Side-chain swaps in a nanobody designed against a BRO family N-terminal domain

The target was the N-terminal domain of a bacterial BRO family protein, with this sequence: MAKKEVITYSQQTFENIKHTDENGTEFWYARELQKALEYTEYGKFLPVIKKAIEACRKTGFDEGNHFAHVSEMVNIGSGAERKMDSYKLSRYACYLIVMNGDPRKEVIALGQTYFAVKTRQNEI

The binder was a nanobody (VHH), which began as: QLQLVESGGGLVQAGGSMRLSCAASGTIINYDVGWHRQAPGKQRELVAKIGIDETYYDDSVKGRFTISRDNTKNTVYLQMNSLKVEDTAVYYCAASEMYAFNFSYWGQGTQVTVSS

Structure prediction before any mutation:
Amino acid sequence: MAKKEVITYSQQTFENIKHTDENGTEFWYARELQKALEYTEYGKFLPVIKKAIEACRKTGFDEGNHFAHVSEMVNIGSGAERKMDSYKLSRYACYLIVMNGDPRKEVIALGQTYFAVKTRQNEI
Amino acid sequence: QLQLVESGGGLVQAGGSMRLSCAASGTIINYDVGWHRQAPGKQRELVAKIGIDETYYDDSVKGRFTISRDNTKNTVYLQMNSLKVEDTAVYYCAASEMYAFNFSYWGQGTQVTVSS
Repeated sequence: MAKKEVITYSQQTFENIKHTDENGTEFWYARELQKALEYTEYGKFLPVIKKAIEACRKTGFDEGNHFAHVSEMVNIGSGAERKMDSYKLSRYACYLIVMNGDPRKEVIALGQTYFAVKTRQNEI
Repeated sequence: QLQLVESGGGLVQAGGSMRLSCAASGTIINYDVGWHRQAPGKQRELVAKIGIDETYYDDSVKGRFTISRDNTKNTVYLQMNSLKVEDTAVYYCAASEMYAFNFSYWGQGTQVTVSS
């Protein structure tokens, strides 16, 4: 698999878990982002989210506008699902999360690129 | 404590044009700014939003309305062309932190009335 195809596949993963509300506002669910960033346990991912929340506060932003508490249905085996705590994350929240992730992981670097991409790319 | 003041509303004939202005009390460079409208008996709806790196338009206004910003004047504009009677509403300017889920600052509104 060519290096360009691997990068495209990983960026499609982040795009495939993107949600858009009725006003065109993008968001991501934390448990889906966890899997895309290759954290096997939510308990290992949650501290990264907490660091991102702290970074958000230091910019003077209201973290509630970027990290909203929600519940997600999580598959717990044998086809069963359970409602578990999670976050609805803005693009800015996702950016802060990947900036606080393990920089040695390739998927973190790909996430930094994906969440930092601007819509003004058409000027090239 | 960002304050927003709308202006430019009024009466216009169908097919006509109108430009709304939203003057902010401080810098808007790190804000998303949107125009919402509320017609009688209807819920308030987002019409257009301008952010740092993208714009949004409701399908009902695409191709007719253009949102723009002048960060040096802390002002956002809504150019409304090809106006229809259905565009009659009170238009509100609102601002949010960039990429935020919610608008936190709201203007008082300006009436736009489109007559046939």

The site on the target comprised a loop and strand at E22 to F27, a stretch from G60 to A68 containing a short helix, a strand-to-helix segment at K88 to Y92, and the helix bearing K118. Residues are numbered sequentially along each chain, not by an antibody scheme. Each design was made from the best one so far, called the parent, and compared with it. All structures, gains, losses and ties described here were computed, not measured.

The first design combined F101->Y and N102->H in CDR3, and it greatly underperformed the starting nanobody in silico. In the parent, binder F101 nestled among target F27, N65, H66, A68, K88, L89 and S90 and shared a main-chain hydrogen bond with N65, while binder N102 only grazed N65. The variant could not be placed reliably on the target, and this design alone could not separate the two swaps.

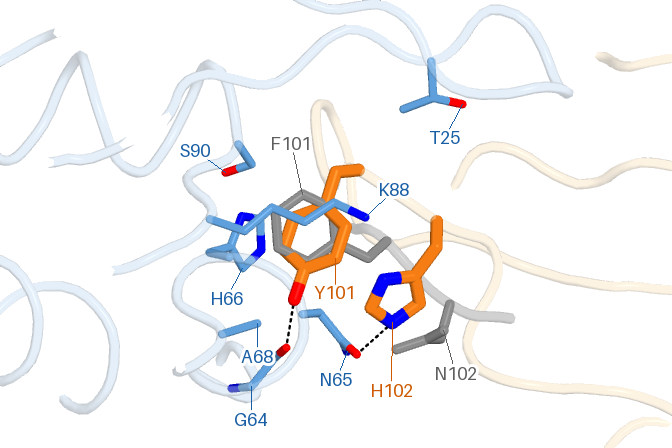
F101->Y and N102->H near target N65, H66 and K88, with old side chains gray, new ones orange and target residues blue. These views use one predicted model apiece and draw its polar contacts as dashes; only those that persist from model to model count as bonds in the text.

The CDR2 swap D53->W underperformed the parent by a wide margin. Binder D53 had lain against target K118 and formed a salt bridge with it, whereas the variant had no dependable modelled position. Tryptophan removes the negative charge and adds a bulky ring, and either change could have been responsible.

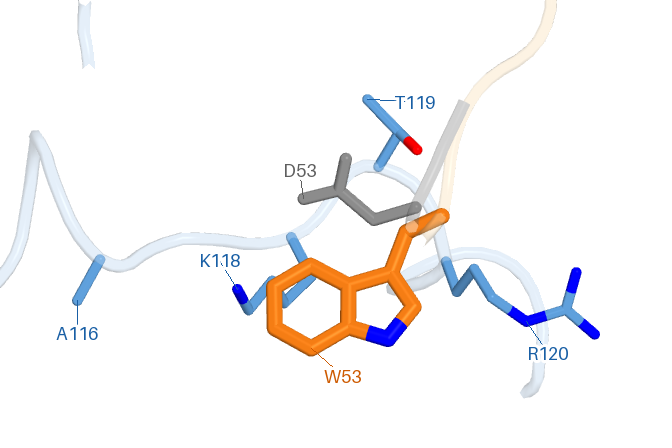
D53->W laid onto the parent's pose, beside target K118, T119 and R120.

Made alone, F101->Y also fell far short of the parent, and no trustworthy complex emerged. This swap was therefore enough for a large loss without N102->H. Tyrosine differs from phenylalanine only by a hydroxyl, suggesting that the pocket around target F27, A68 and L89 lacked either room or a partner for that group.

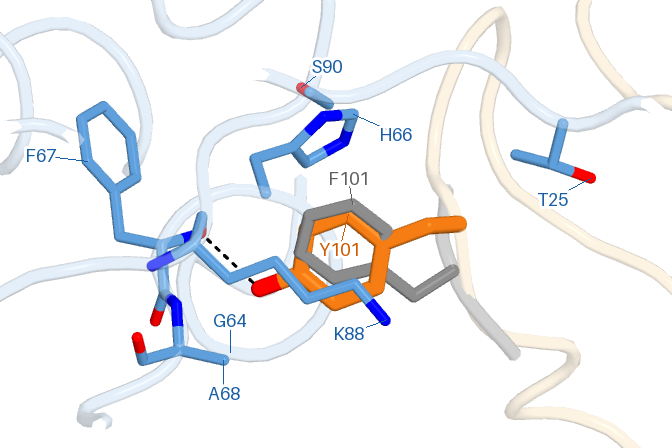
F101->Y among target H66, F67, A68, K88 and S90.

Pairing D53->W with the CDR3 swap M98->W gave a design that underperformed severely in silico. In the parent, binder D53 paired with target K118, and the flexible, nonpolar binder M98 rested on target F61 and Y92. The variant's placement was uncertain. Because D53->W had already caused a large loss alone, little could be learned about tryptophan at position 98.

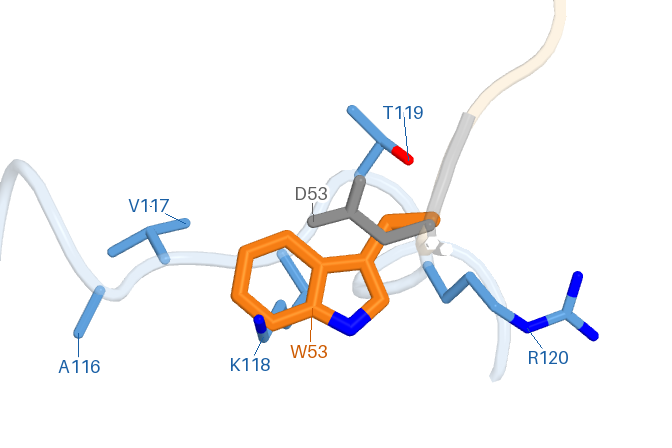
D53->W from the double swap, laid onto the parent's pose near target V117, K118 and T119.

With K49->D in CDR2, the nanobody underperformed the parent. Binder K49 had made a hydrogen bond to target T25, but the shorter, oppositely charged aspartate found no lasting partner. The nanobody shifted, taking its L46 and Y56 off target N23 and its E54 away from target E26. The lysine's reach and donor group probably helped hold this edge of the interface in position.

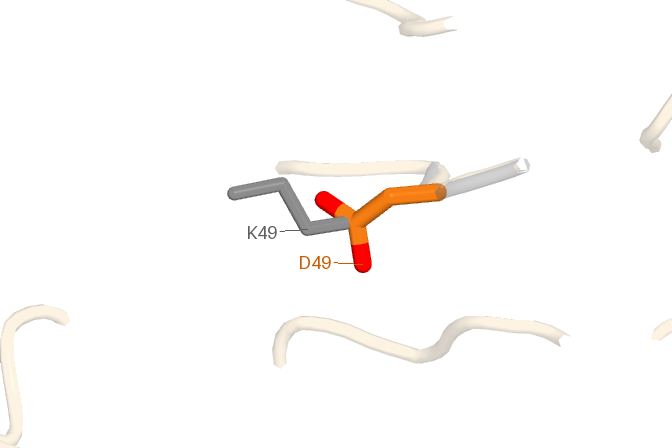
K49->D with the parent laid onto the new pose, and no target residue near enough to be drawn.

The CDR3 swap A100->S underperformed in silico. The methyl group of binder A100 had sat against target N65, and the serine variant yielded no reliable arrangement. An added hydroxyl may have been hard to accommodate so close to the target's short helix.

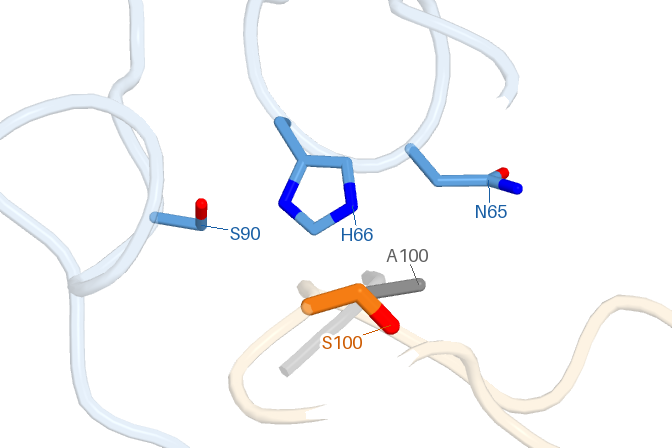
A100->S beside target N65, H66 and S90.

A design carrying E54->S in CDR2 and S96->T in CDR3 outperformed the parent in silico. Binder E54 had placed its negative charge near target E26, and serine, which made no persistent contact, presumably relieved the repulsion. Binder T96 lightly brushed target N65, where S96 had had no regular partner. Elsewhere, binder F101 gained contact with target T25 and binder N102 gained a backbone hydrogen bond to target N65, although binder M98 left target F61. Neither swap was tested alone, so the gain belonged to the pair, and both were carried forward in the new parent.

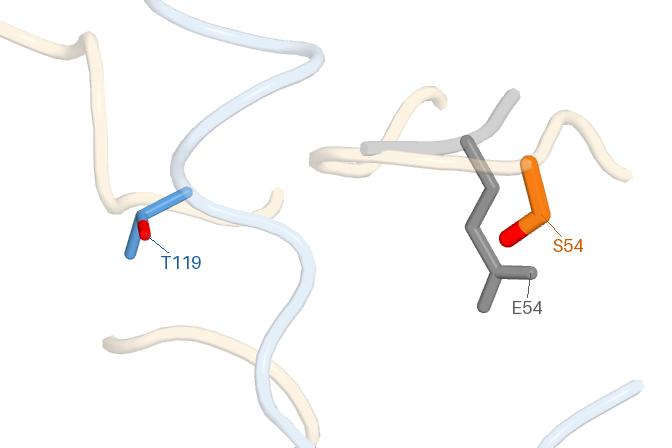
E54->S, shown with target T119.

Against this parent, F101->H underperformed heavily. Binder F101 had occupied its pocket, now bordered by target T25 as well, but the histidine variant could not be positioned with any certainty. Histidine keeps a flat ring yet is smaller and more polar, so aromatic character alone seemed insufficient.

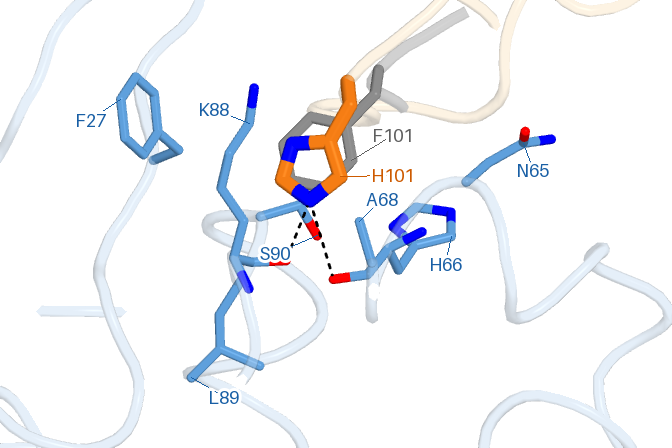
F101->H among target F27, N65, H66, A68 and L89.

F101->N likewise ranked far below the parent, with no credible model of the complex. A short polar amide would be expected to cover little of the surface that phenylalanine had buried against target F27, A68 and L89, and to be costly to remove from water.

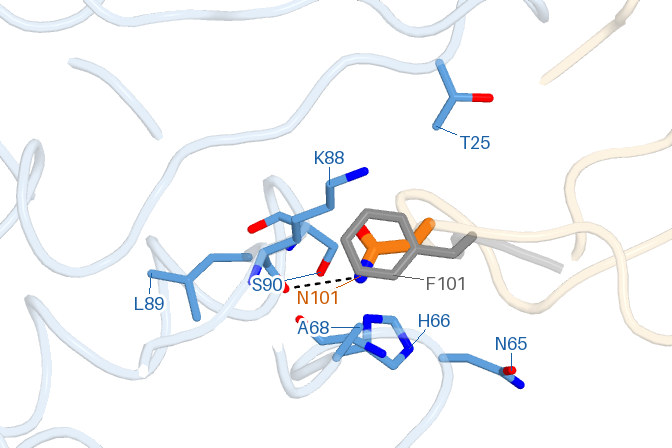
F101->N near target N65, H66, A68 and L89.

The CDR1 swap I29->Q performed about level with the parent in silico and was not kept. Binder I29 had only skimmed target N122, and glutamine made no consistent contact. Binder M98 also lost its packing on target Y92, without an evident cost. Position 29 appeared to be peripheral.

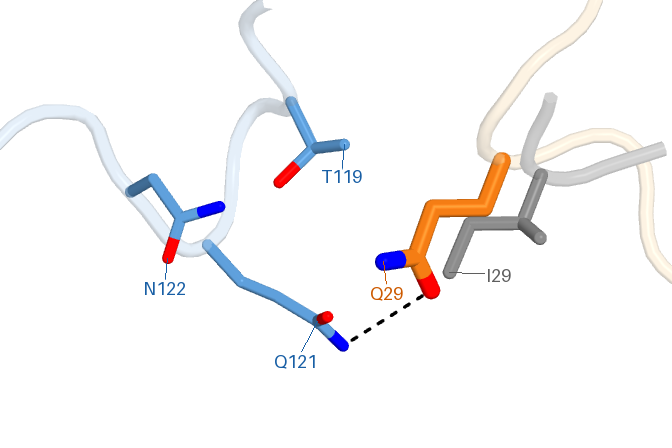
I29->Q near target T119, Q121 and N122.

Together, Y99->G and F101->H greatly underperformed the parent. Binder Y99 had lain across target R91 and Y92, whereas glycine made only glancing contact with target T25 and S90. Binder H101 kept the main-chain bond to target N65 and added a hydrogen bond to the backbone of target K88, but no longer reached T25, F27 or A68. Binder E97 also lost its hydrogen bond to target H66. New packing of binder M98 on target F61 and binder A100 on target H66 evidently did not compensate. Since F101->H was already very costly alone, the share owed to Y99->G remained unknown.

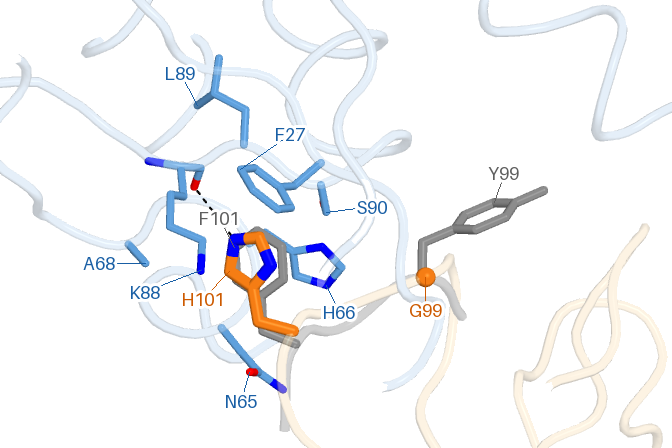
F101->H and Y99->G with target F27, N65, H66, K88 and S90.

The combination of Y56->W in CDR2 and E97->G in CDR3 underperformed in silico. Like the parent's tyrosine, binder W56 hydrogen-bonded to the backbone of target E22 and covered N23 and G24, and it added packing on E22. Binder G97, however, gave up the glutamate's contacts with target F61 and H66, including the hydrogen bond to H66. Binder K49 gained a bond to the target N23 backbone and binder M98 regained target F61, but binder Y99 left target Y92, binder F101 left target T25, and binder N102 lost its backbone bond to target N65. Removal of the glutamate looked the likelier cause, although neither swap was isolated.

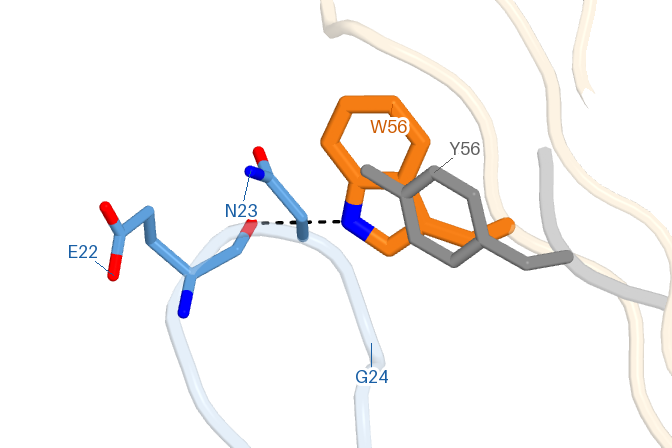
Y56->W against target E22, N23 and G24.

With F101->V, the design trailed the parent by a large margin and had no well-defined placement. Valine is nonpolar but short and branched, and probably could not span the pocket from target F27 to S90 as the ring had. Taken with tyrosine, histidine and asparagine, this suggested that the position needed phenylalanine's size and shape as well as its hydrophobicity.

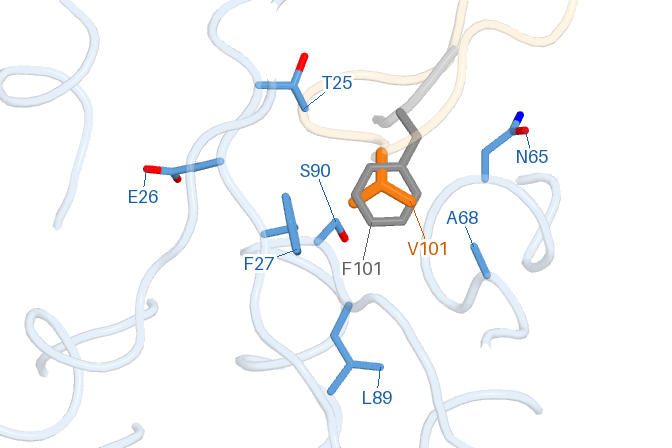
F101->V among target F27, N65, A68, L89 and S90.

The swap N102->G underperformed sharply in silico. Binder N102 had hydrogen-bonded to target N65 through both backbone and side chain, while glycine merely brushed target N23. Binder M98 and Y99 both came away from target Y92, and binder F101 from target T25. Besides removing polar contacts, glycine may have loosened the CDR3 conformation that presented these neighbours.

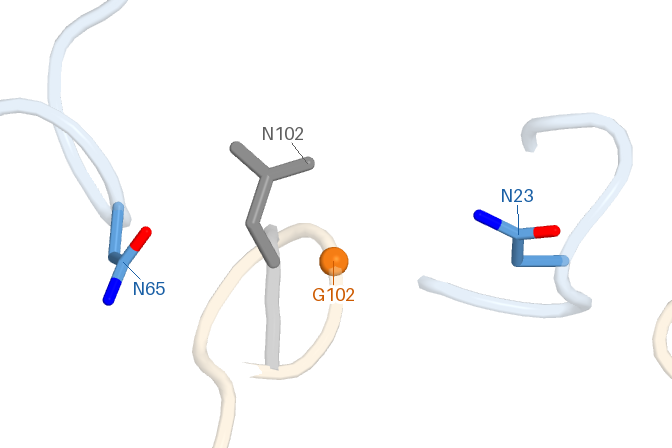
N102->G with target N23 and N65.

Y99->L left the design far behind the parent. The ring of binder Y99 had rested on target R91 and Y92, and no dependable complex was obtained with leucine. A flat aromatic ring can lie along arginine and tyrosine side chains in a way that a branched aliphatic group cannot, which may explain the loss.

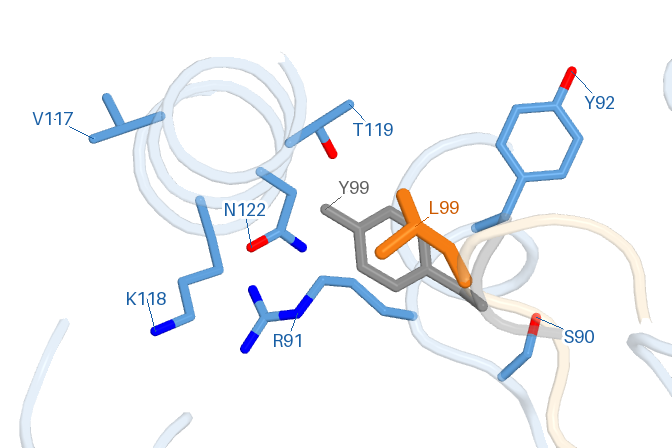
Y99->L near target R91, Y92, K118 and N122.

The CDR2 swap Y56->F outperformed the parent in silico and was carried forward. Binder Y56 had hydrogen-bonded to the backbone of target E22 and lain on N23 and G24. Phenylalanine gave up that bond but packed against E22 as well as N23 and G24. This target loop thus seemed to favor the ring's surface over its hydroxyl, perhaps because a hydrogen bond adds little where water can supply the same interaction.

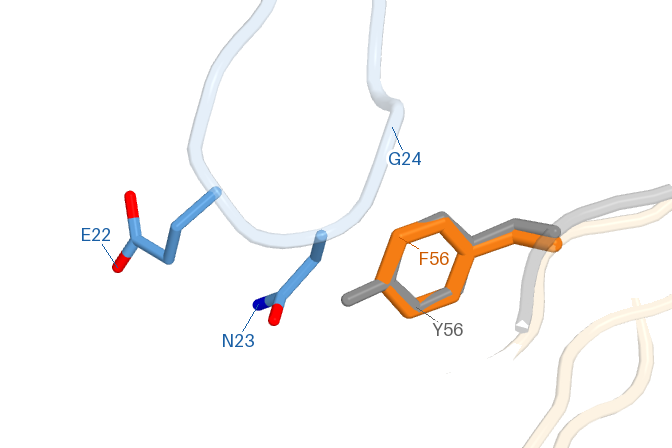
Y56->F against target E22, N23 and G24.

Built on that parent, A100->G outperformed it in silico and was retained. Where binder A100 had pressed on target N65, glycine only lightly touched target T25, N65 and H66. Binder E97 gained packing on target D62 and a hydrogen bond to target N65, and the backbone of binder F101 made a further bond to N65. In exchange, binder E97 stopped packing on target H66, and the side chains of binder N102 and S104 lost their bonds to target N65. Glycine's small size or backbone freedom may have let CDR3 settle more favorably, consistent with the poorer showing of the larger serine.

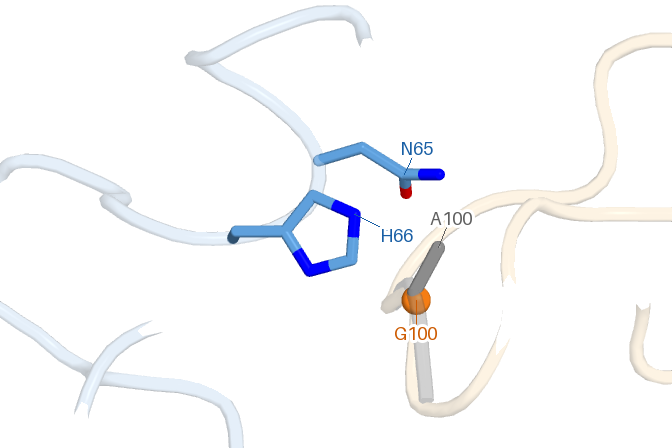
A100->G beside target N65 and H66.

The best design overall carried E54->S, Y56->F, S96->T and A100->G. It far outperformed the starting nanobody in silico, and its interface was predicted with confidence. Its sequence was: QLQLVESGGGLVQAGGSMRLSCAASGTIINYDVGWHRQAPGKQRELVAKIGIDSTFYDDSVKGRFTISRDNTKNTVYLQMNSLKVEDTAVYYCAATEMYGFNFSYWGQGTQVTVSS

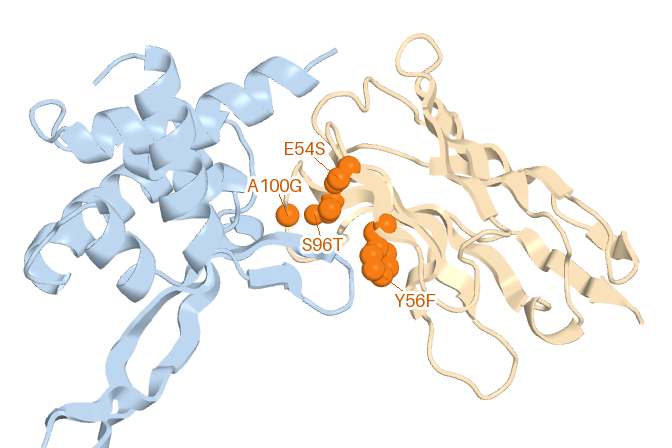
The final complex, with the target pale blue, the binder pale orange and side chains that differ from the start as orange spheres.

The predictions favored an interface centred on CDR3, with phenylalanine at binder position 101 filling the pocket formed by target T25, F27, N65, H66, A68 and K88 to S90. Around it, they favored binder Y99 on target R91 and Y92, glycine at binder position 100, and binder N102 with its backbone bonded to target N65. The best design also had binder T96 bonded to target N65, binder E97 bonded to target D62, N65 and H66, and binder M98 on target F61 and Y92, although none of these positions was varied alone. In CDR2, the preferred residues were a lysine at 49 reaching target T25, an aspartate at 53 opposite target K118, and a phenylalanine at 56 on the target's E22 to G24 loop. The computed results argued against polar or smaller replacements for binder F101, leucine at 99, serine at 100, glycine at 102, charge reversal at 49 and tryptophan at 53, and, less certainly, against an acidic side chain at 54 near target E26.